# Designing a minibinder for a Streptomyces helix-turn-helix transcriptional regulator

Target sequence: MTQQDDGRELLARRILTYMEQRLSDPGLGPDRIAAAHHISRRFLYKLLAERGYTVSGWLRERRLAECLRDLADPSLAHMPVATVGSRWGFPDPAHFSHAFKSAYGMSPSEARGAGRTALGA

Starting binder: MEEALREFFKDFRKLRKRFREKIKETKDPKEKRRIIRQGFELLRMYLKGLDEIIEKLREEEKKKQ

Here is the predicted structure of the unmutated complex.
């Protein structure tokens, strides 16, 4: 790995960390990420595409994974499904339900029910 | 670390695809709930691996500051 490739890898890692810290911010997107790292949006897309992912795809997967974890968490059992979605950057409940089911094959309500049973065991 | 994240999500997408297909094939509501429960447990266990990868990433960033 060259010095230039090492610098790109470090930048990509900083971007991942930046996104990880801000998953709950629905306004987080490519424009804000690129601005925060003083790079163009085009360079950001190229940098992540070389590594096999996009900003949008990464955020969607990470946000939905956090939602899945919250739906399984017994301390959050009384939190409405829509609130779980909005906590992690899905302010529209219909969009959240669709995105979650697209990713996991079950609705957020079905996941909530499965999590209750699993934790009860 | 970045490679571990990419490989994790590659495998996770494959797992989710198999699970989605199994749910789609199932018409009986009781059997569908059972399949969802089993798949949810597997997905949740898989996410524990993601937590470990992310935690290592955070720890490495702390050391460099």
């Amino acid at each position: 790995m060259t010095q230039q490739d090492d610098g790109r890898e470090l930048l990509a890692r900083r971007i991942l960390t930046y996104m990880e810290q801000r998953l709950s911010d629905p306004g987080l997107g490519p424009d804000r990420i690129a601005a925060a790292h003083h790079i163009s949006r085009r360079f950001l897309y190229k940098l992540l595409a070389e590594r096999g992912y996009t900003v949008s795809g990464w955020l969607r997967e990470r946000r939905l994974a956090e939602c899945l974890r919250d739906l399984a968490d017994p301390s959050l059992a009384h939190m409405p499904v829509a609130t779980v979605g909005s906590r992690w950057g899905f302010p529209d409940p219909a969009h959240f339900s669709h995105a979650f089911k697209s990713a996991y094959g079950m609705s957020p309500s079905e996941a909530r029910g499965a999590g209750r049973t699993a934790l009860g065991a | 670390m970045e490679e571990a994240l990419r490989e994790f999500f590659k495998d996770f997408r494959k797992l989710r695809k198999r699970f989605r297909e199994k749910i789609k094939e199932t018409k009986d509501p009781k059997e569908k709930r059972r399949i969802i429960r089993q798949g949810f447990e597997l997905l949740r266990m898989y996410l524990k691996g993601l937590d470990e990868i992310i935690e290592k990433l955070r720890e490495e960033e702390k050391k460099k500051q």

All structures and binding effects described here come from computation, not from experiment.

## I54V/E60D

What does shortening two side chains in binder helix 2 do?

Prediction: The mutant binds far more weakly than the starting design, which remains the incumbent. I54 rests against target E20, and E60 forms a salt bridge with target R13. The shorter replacements may fall short of these partners, but the mutant cannot be placed reliably.

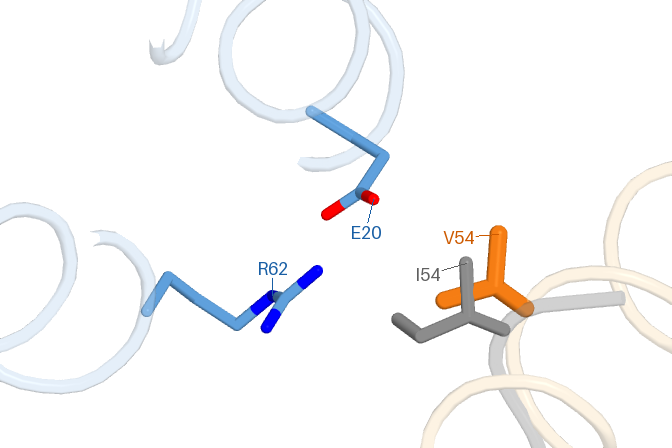
I54V overlaid on the earlier pose near target E20 and R62, with the old side chain gray, the new one orange and target residues blue. These views use one predicted model apiece and draw its polar contacts as dashes; some don't hold up in repeat predictions, and the text doesn't count them.

## F12Y/L57M/K64A

How does this combination, spanning both helices, compare?

Prediction: Computed binding is essentially unchanged, so the incumbent stays. Y12 hydrogen-bonds to target Y104, where F12 only packs, and A64 removes a positive charge near target R13. However, M57 gives up leucine's packing on target R13 and merely grazes target T17 and E20.

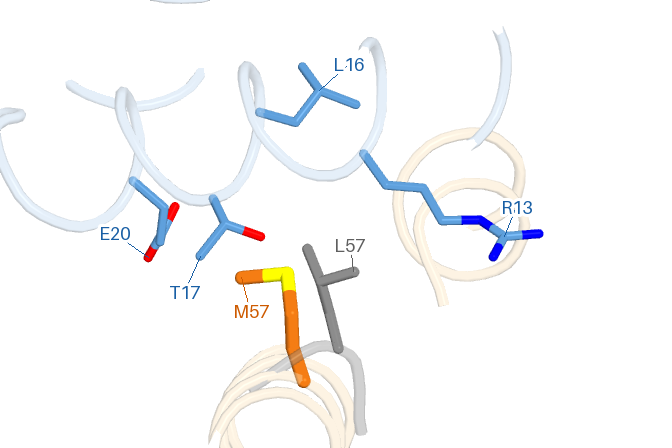
L57M with target R13, L16, T17 and E20.

## F40V

What happens when valine replaces an aromatic ring in helix 2?

Prediction: The mutant binds more tightly and becomes the incumbent. V40 keeps phenylalanine's contacts with target L68, M106, A111 and A114 but not A72 or G115, while binder L43 gains target Y104. A smaller hydrophobic group may let the helix settle better.

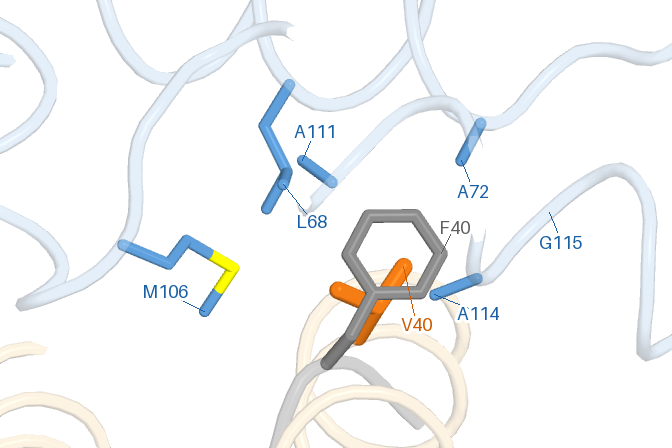
F40V with target L68, A72, M106, A111, A114 and G115.

## R16V/L57M

What follows from valine in helix 1 and methionine in helix 2?

Prediction: Affinity is much lower, no dependable pose emerges, and the incumbent stands. Binder R16 forms a salt bridge with target E61, hydrogen-bonds to the target A103 backbone and lies against target Y104. Valine's side chain can make neither polar bond, so it is a likelier cause than the previously tolerated L57M.

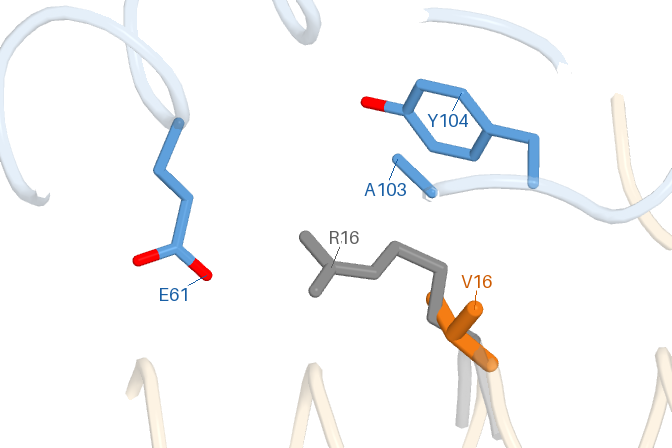
R16V overlaid on the earlier pose, with target E61, A103 and Y104.

## I54L/E61N

How do these mutations late in helix 2 fare?

Prediction: The mutant comes out ahead and takes over as incumbent. L54 touches target E20 just as isoleucine does. Binder E61 only brushes the target in the previous incumbent, whereas N61 hydrogen-bonds to target T17. That bond may explain the gain, though neither mutation is tested alone.

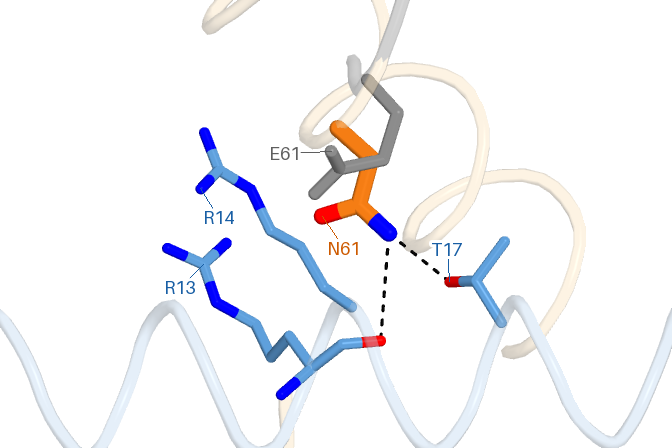
E61N with target R13, R14 and T17.

## V40K

What does lysine do at binder position 40?

Prediction: Computed binding drops sharply, and V40 stays. K40 hydrogen-bonds to the target E110 backbone and still touches target M106 and A111, but loses target L68. Placing a charge on this hydrophobic patch probably costs more than the bond returns.

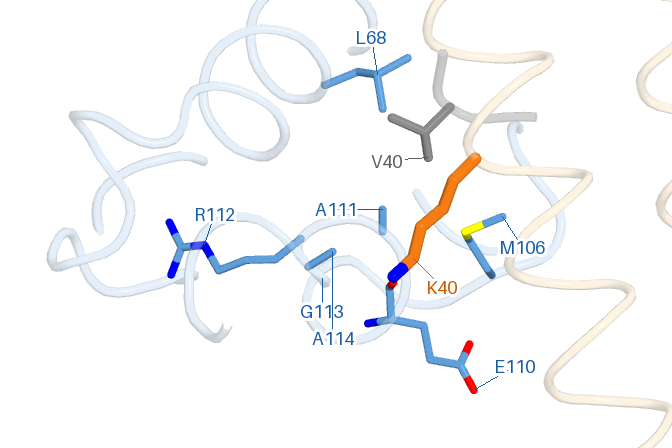
V40K with target L68, M106, E110, A111 and A114.

## I36R/L57M

What is the effect of arginine and methionine in helix 2?

Prediction: Affinity holds about level, and neither mutation is kept. R36 retains isoleucine's packing on target M106 and E110 and adds a salt bridge to the latter. M57, like leucine, lies against target R13. Binder F19 loses target M106, which may offset the new bridge.

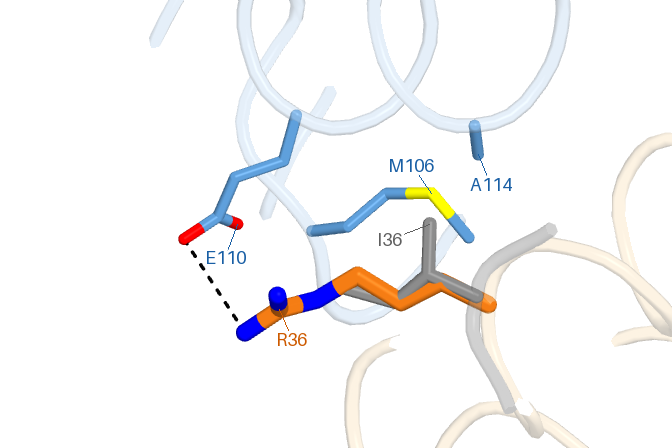
I36R with target M106, E110 and A114.

## F9L/I36L

How does a leucine in each helix compare?

Prediction: The mutant binds more weakly, leaving the incumbent in place. F9 spans target W58, E61 and R62, but the smaller L9 reaches only W58. L36 keeps target M106 and loses target E110. Either loss of packing could be responsible.

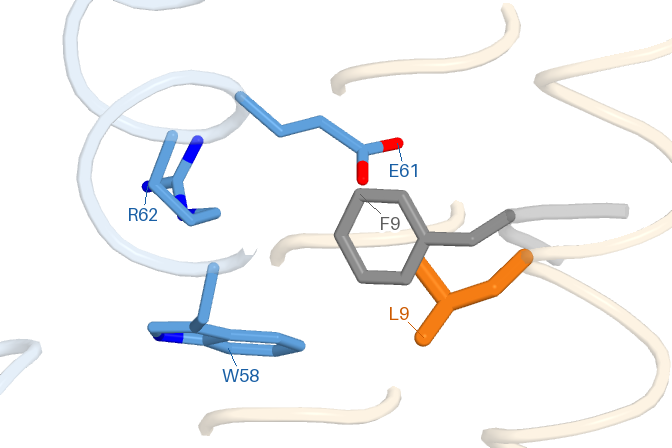
F9L with target W58, E61 and R62.

## E2T/L57M/K64D

What comes of changing both ends of the binder?

Prediction: Computed binding goes up, making this the incumbent. T2 gives up glutamate's salt bridge to target R51, but replaces a like-charge encounter with target E9 by hydrogen bonds and nestles against target A12, R13 and L16. D64 forms a salt bridge with target R13, where lysine faces its own charge. M57 adds packing on target L16 and T17. Relieving repulsion plausibly helps, although the contributions cannot be separated.

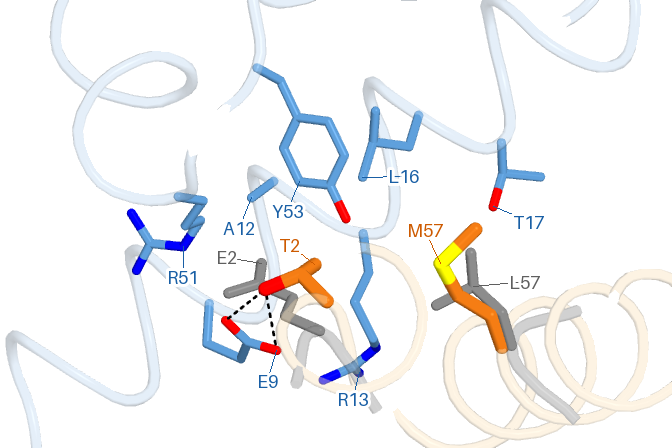
E2T and L57M with target E9, A12, R13, L16, T17, R51 and Y53.

## R16Y/E60R

What happens with tyrosine in helix 1 and arginine in helix 2?

Prediction: The mutant falls far behind the incumbent and has no trustworthy pose. Tyrosine cannot reproduce the salt bridge from binder R16 to target E61, and R60 puts a positive charge where glutamate pairs with target R13. Either could be damaging, and earlier mutants at both positions also lacked a reliable pose.

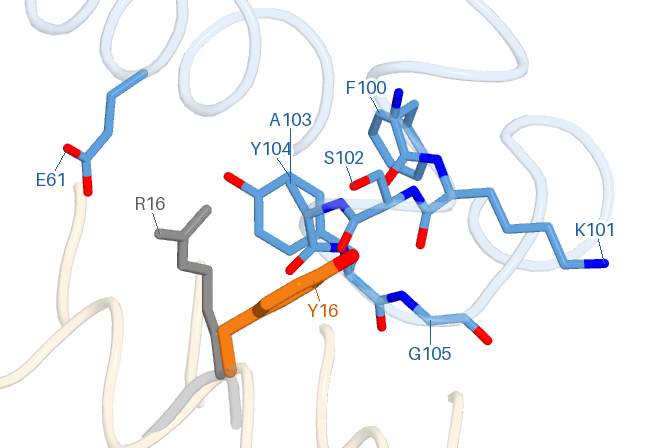
R16Y overlaid on the earlier pose, with target E61, A103 and Y104.

## R37F/L43V/L47H

How does reworking the middle of helix 2 turn out?

Prediction: Affinity is far lower, so the incumbent remains. F37 keeps target A114 and trades T117 for A118, while V43 still touches target L68 and Y104. H47 retains target A65 and R69, adding a hydrogen bond to the A65 backbone. Binder K32 loses its salt bridge to target E110, but these contacts do not readily explain so large a drop.

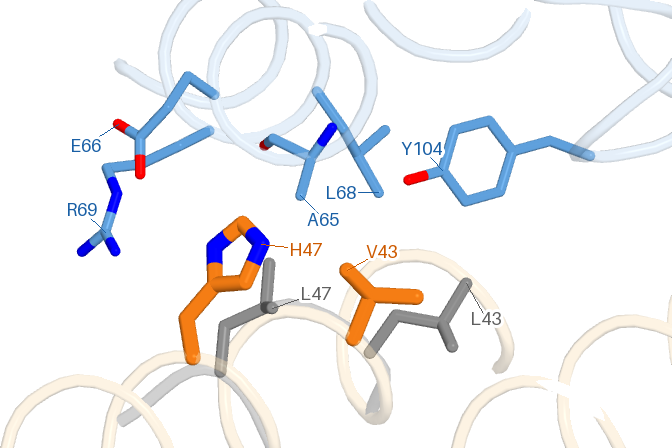
L47H and L43V with target A65, E66, L68, R69 and Y104.

## I36L/L50W

What do leucine and tryptophan bring to helix 2?

Prediction: Computed binding goes down, and both are discarded. W50 adds target W58 to leucine's contact with target R62, but binder F9 loses that arginine. L36 again loses target E110. Both mutants carrying I36L come out behind, which casts suspicion on it without isolating it.

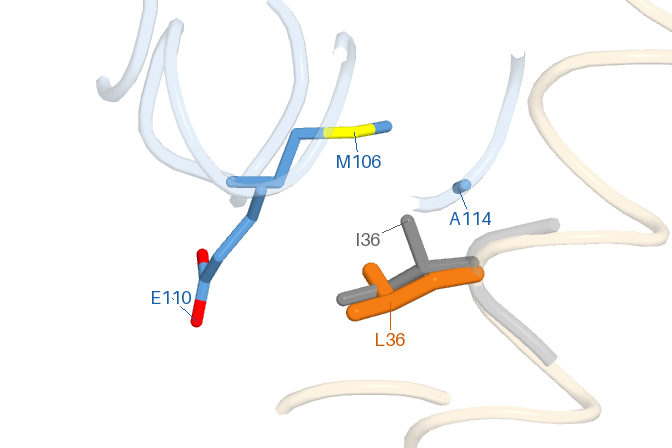
I36L with target M106, E110 and A114.

## M1S/R44L

What results from serine at the N-terminus and leucine in helix 2?

Prediction: Affinity is higher, and this mutant becomes the incumbent. S1 hardly meets the target, whereas M1 has a backbone hydrogen bond to target E9 and touches target R13. L44 packs against target L68 and R69 in place of arginine's contact with A72. That hydrophobic fit is the likelier benefit, though it is not tested separately.

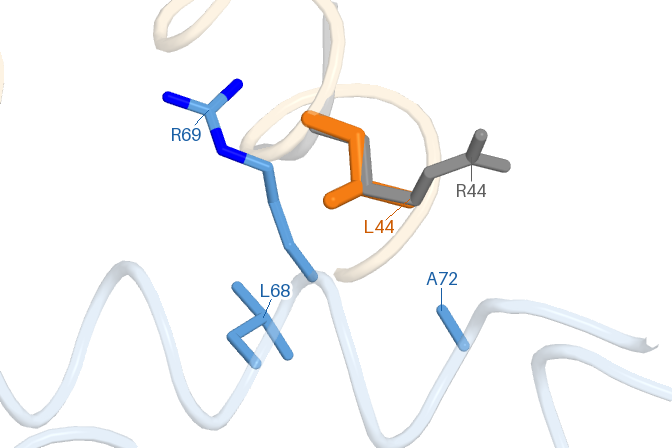
R44L with target L68, R69 and A72.

## D11E

Does a longer acidic side chain in helix 1 matter?

Prediction: Computed binding barely moves, and D11 is retained. Neither residue makes lasting contact with the target, and the charge is the same.

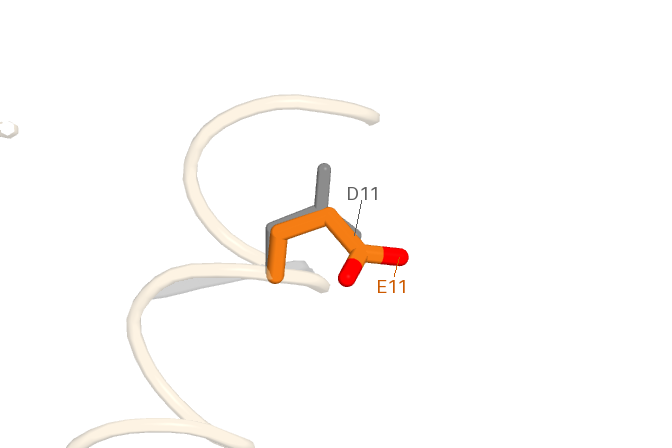
D11E, with no target residue near enough to be drawn.

## G39M

What does adding a side chain at binder position 39 do?

Prediction: The mutant ties with the incumbent and is not adopted. Unlike glycine, M39 reaches target Y104 and M106 from helix 2. Binder F19 and I23 both lose target M106, so packing seems to be exchanged rather than added.

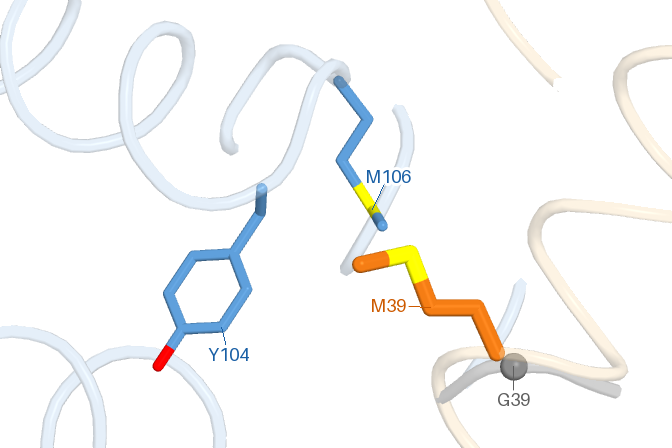
G39M with target Y104 and M106.

## I36R/L42K

How do two more positive charges in helix 2 fare?

Prediction: Affinity is about the same, so the incumbent stays. R36 again bridges to target E110, but lacks isoleucine's contact with target A114, and binder F19 and I23 lose target M106. Position 42 has no consistent target contact with either residue.

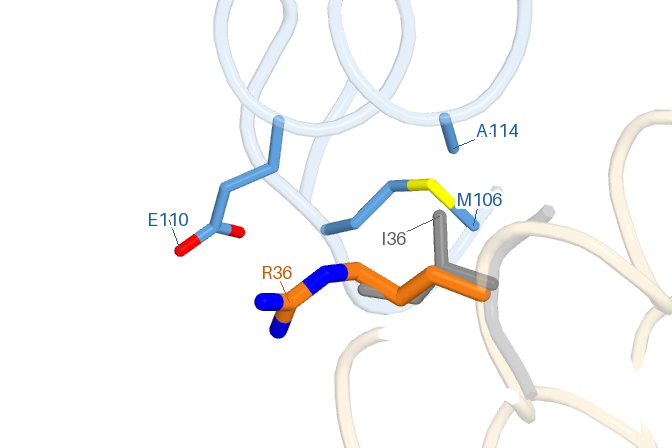
I36R with target M106, E110 and A114.

## R6E/F12Y/I36R

What is the combined effect of these mutations across both helices?

Prediction: Computed binding shows no clear change, and the incumbent holds. E6 keeps arginine's backbone hydrogen bond to target Y53 and adds packing on target R51 and Y53. Y12 hydrogen-bonds to target Y104, and R36 pairs with target E110. Binder F19, R20 and I23 each lose packing, perhaps cancelling these additions.

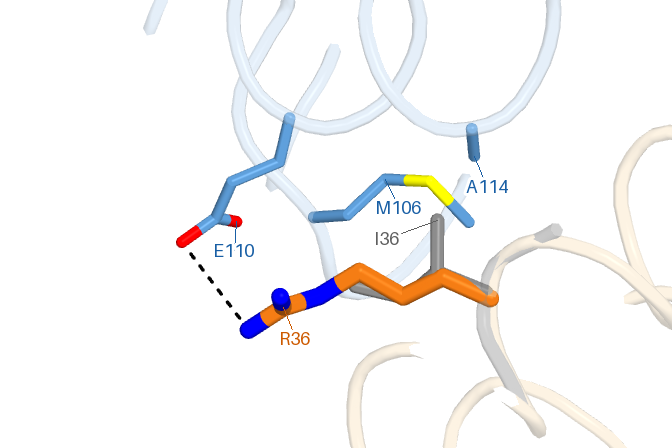
I36R with target M106, E110 and A114.

## The best design

The best design carries M1S/E2T/F40V/R44L/I54L/L57M/E61N/K64D. It is predicted to bind far more tightly than the starting binder, with a confidently modelled interface.

Final sequence: STEALREFFKDFRKLRKRFREKIKETKDPKEKRRIIRQGVELLLMYLKGLDEILEKMREENKKDQ

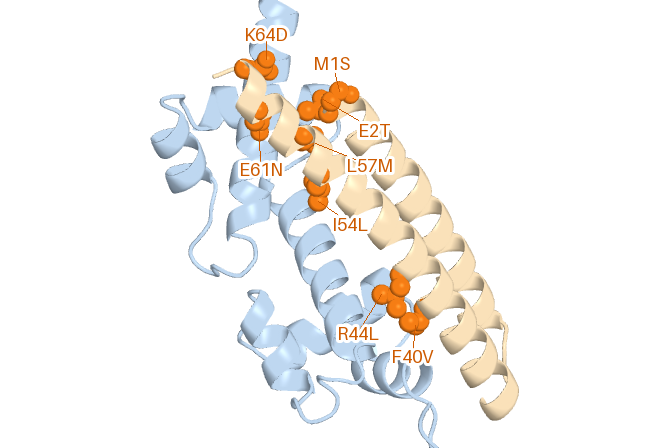
The whole final complex, with the target pale blue, the binder pale orange and side chains that differ from the start as orange spheres.

## What this target wants from a binder

The predictions favor hydrophobic side chains along binder helix 2, facing target A65, L68, R69 and M106. The clearest evidence is at position 40, where valine beats both phenylalanine and lysine. The best design surrounds it with I36, L43, L44 and L47.

On helix 1, they favor keeping F9 against target E61 and R62, and R16 paired with target E61 and the A103 backbone. Near target E9, R13 and T17, they favor small polar residues at binder positions 2 and 61 and acidic ones at 60 and 64. These preferences are less certain, because they come from combined mutations.

Avoid lysine at binder position 40, and be wary of replacing R16 or E60, introducing I36L, or combining R37F/L43V/L47H. Extra contacts alone are not enough: mutants with Y12, R36 or M39 make new ones without raising predicted affinity.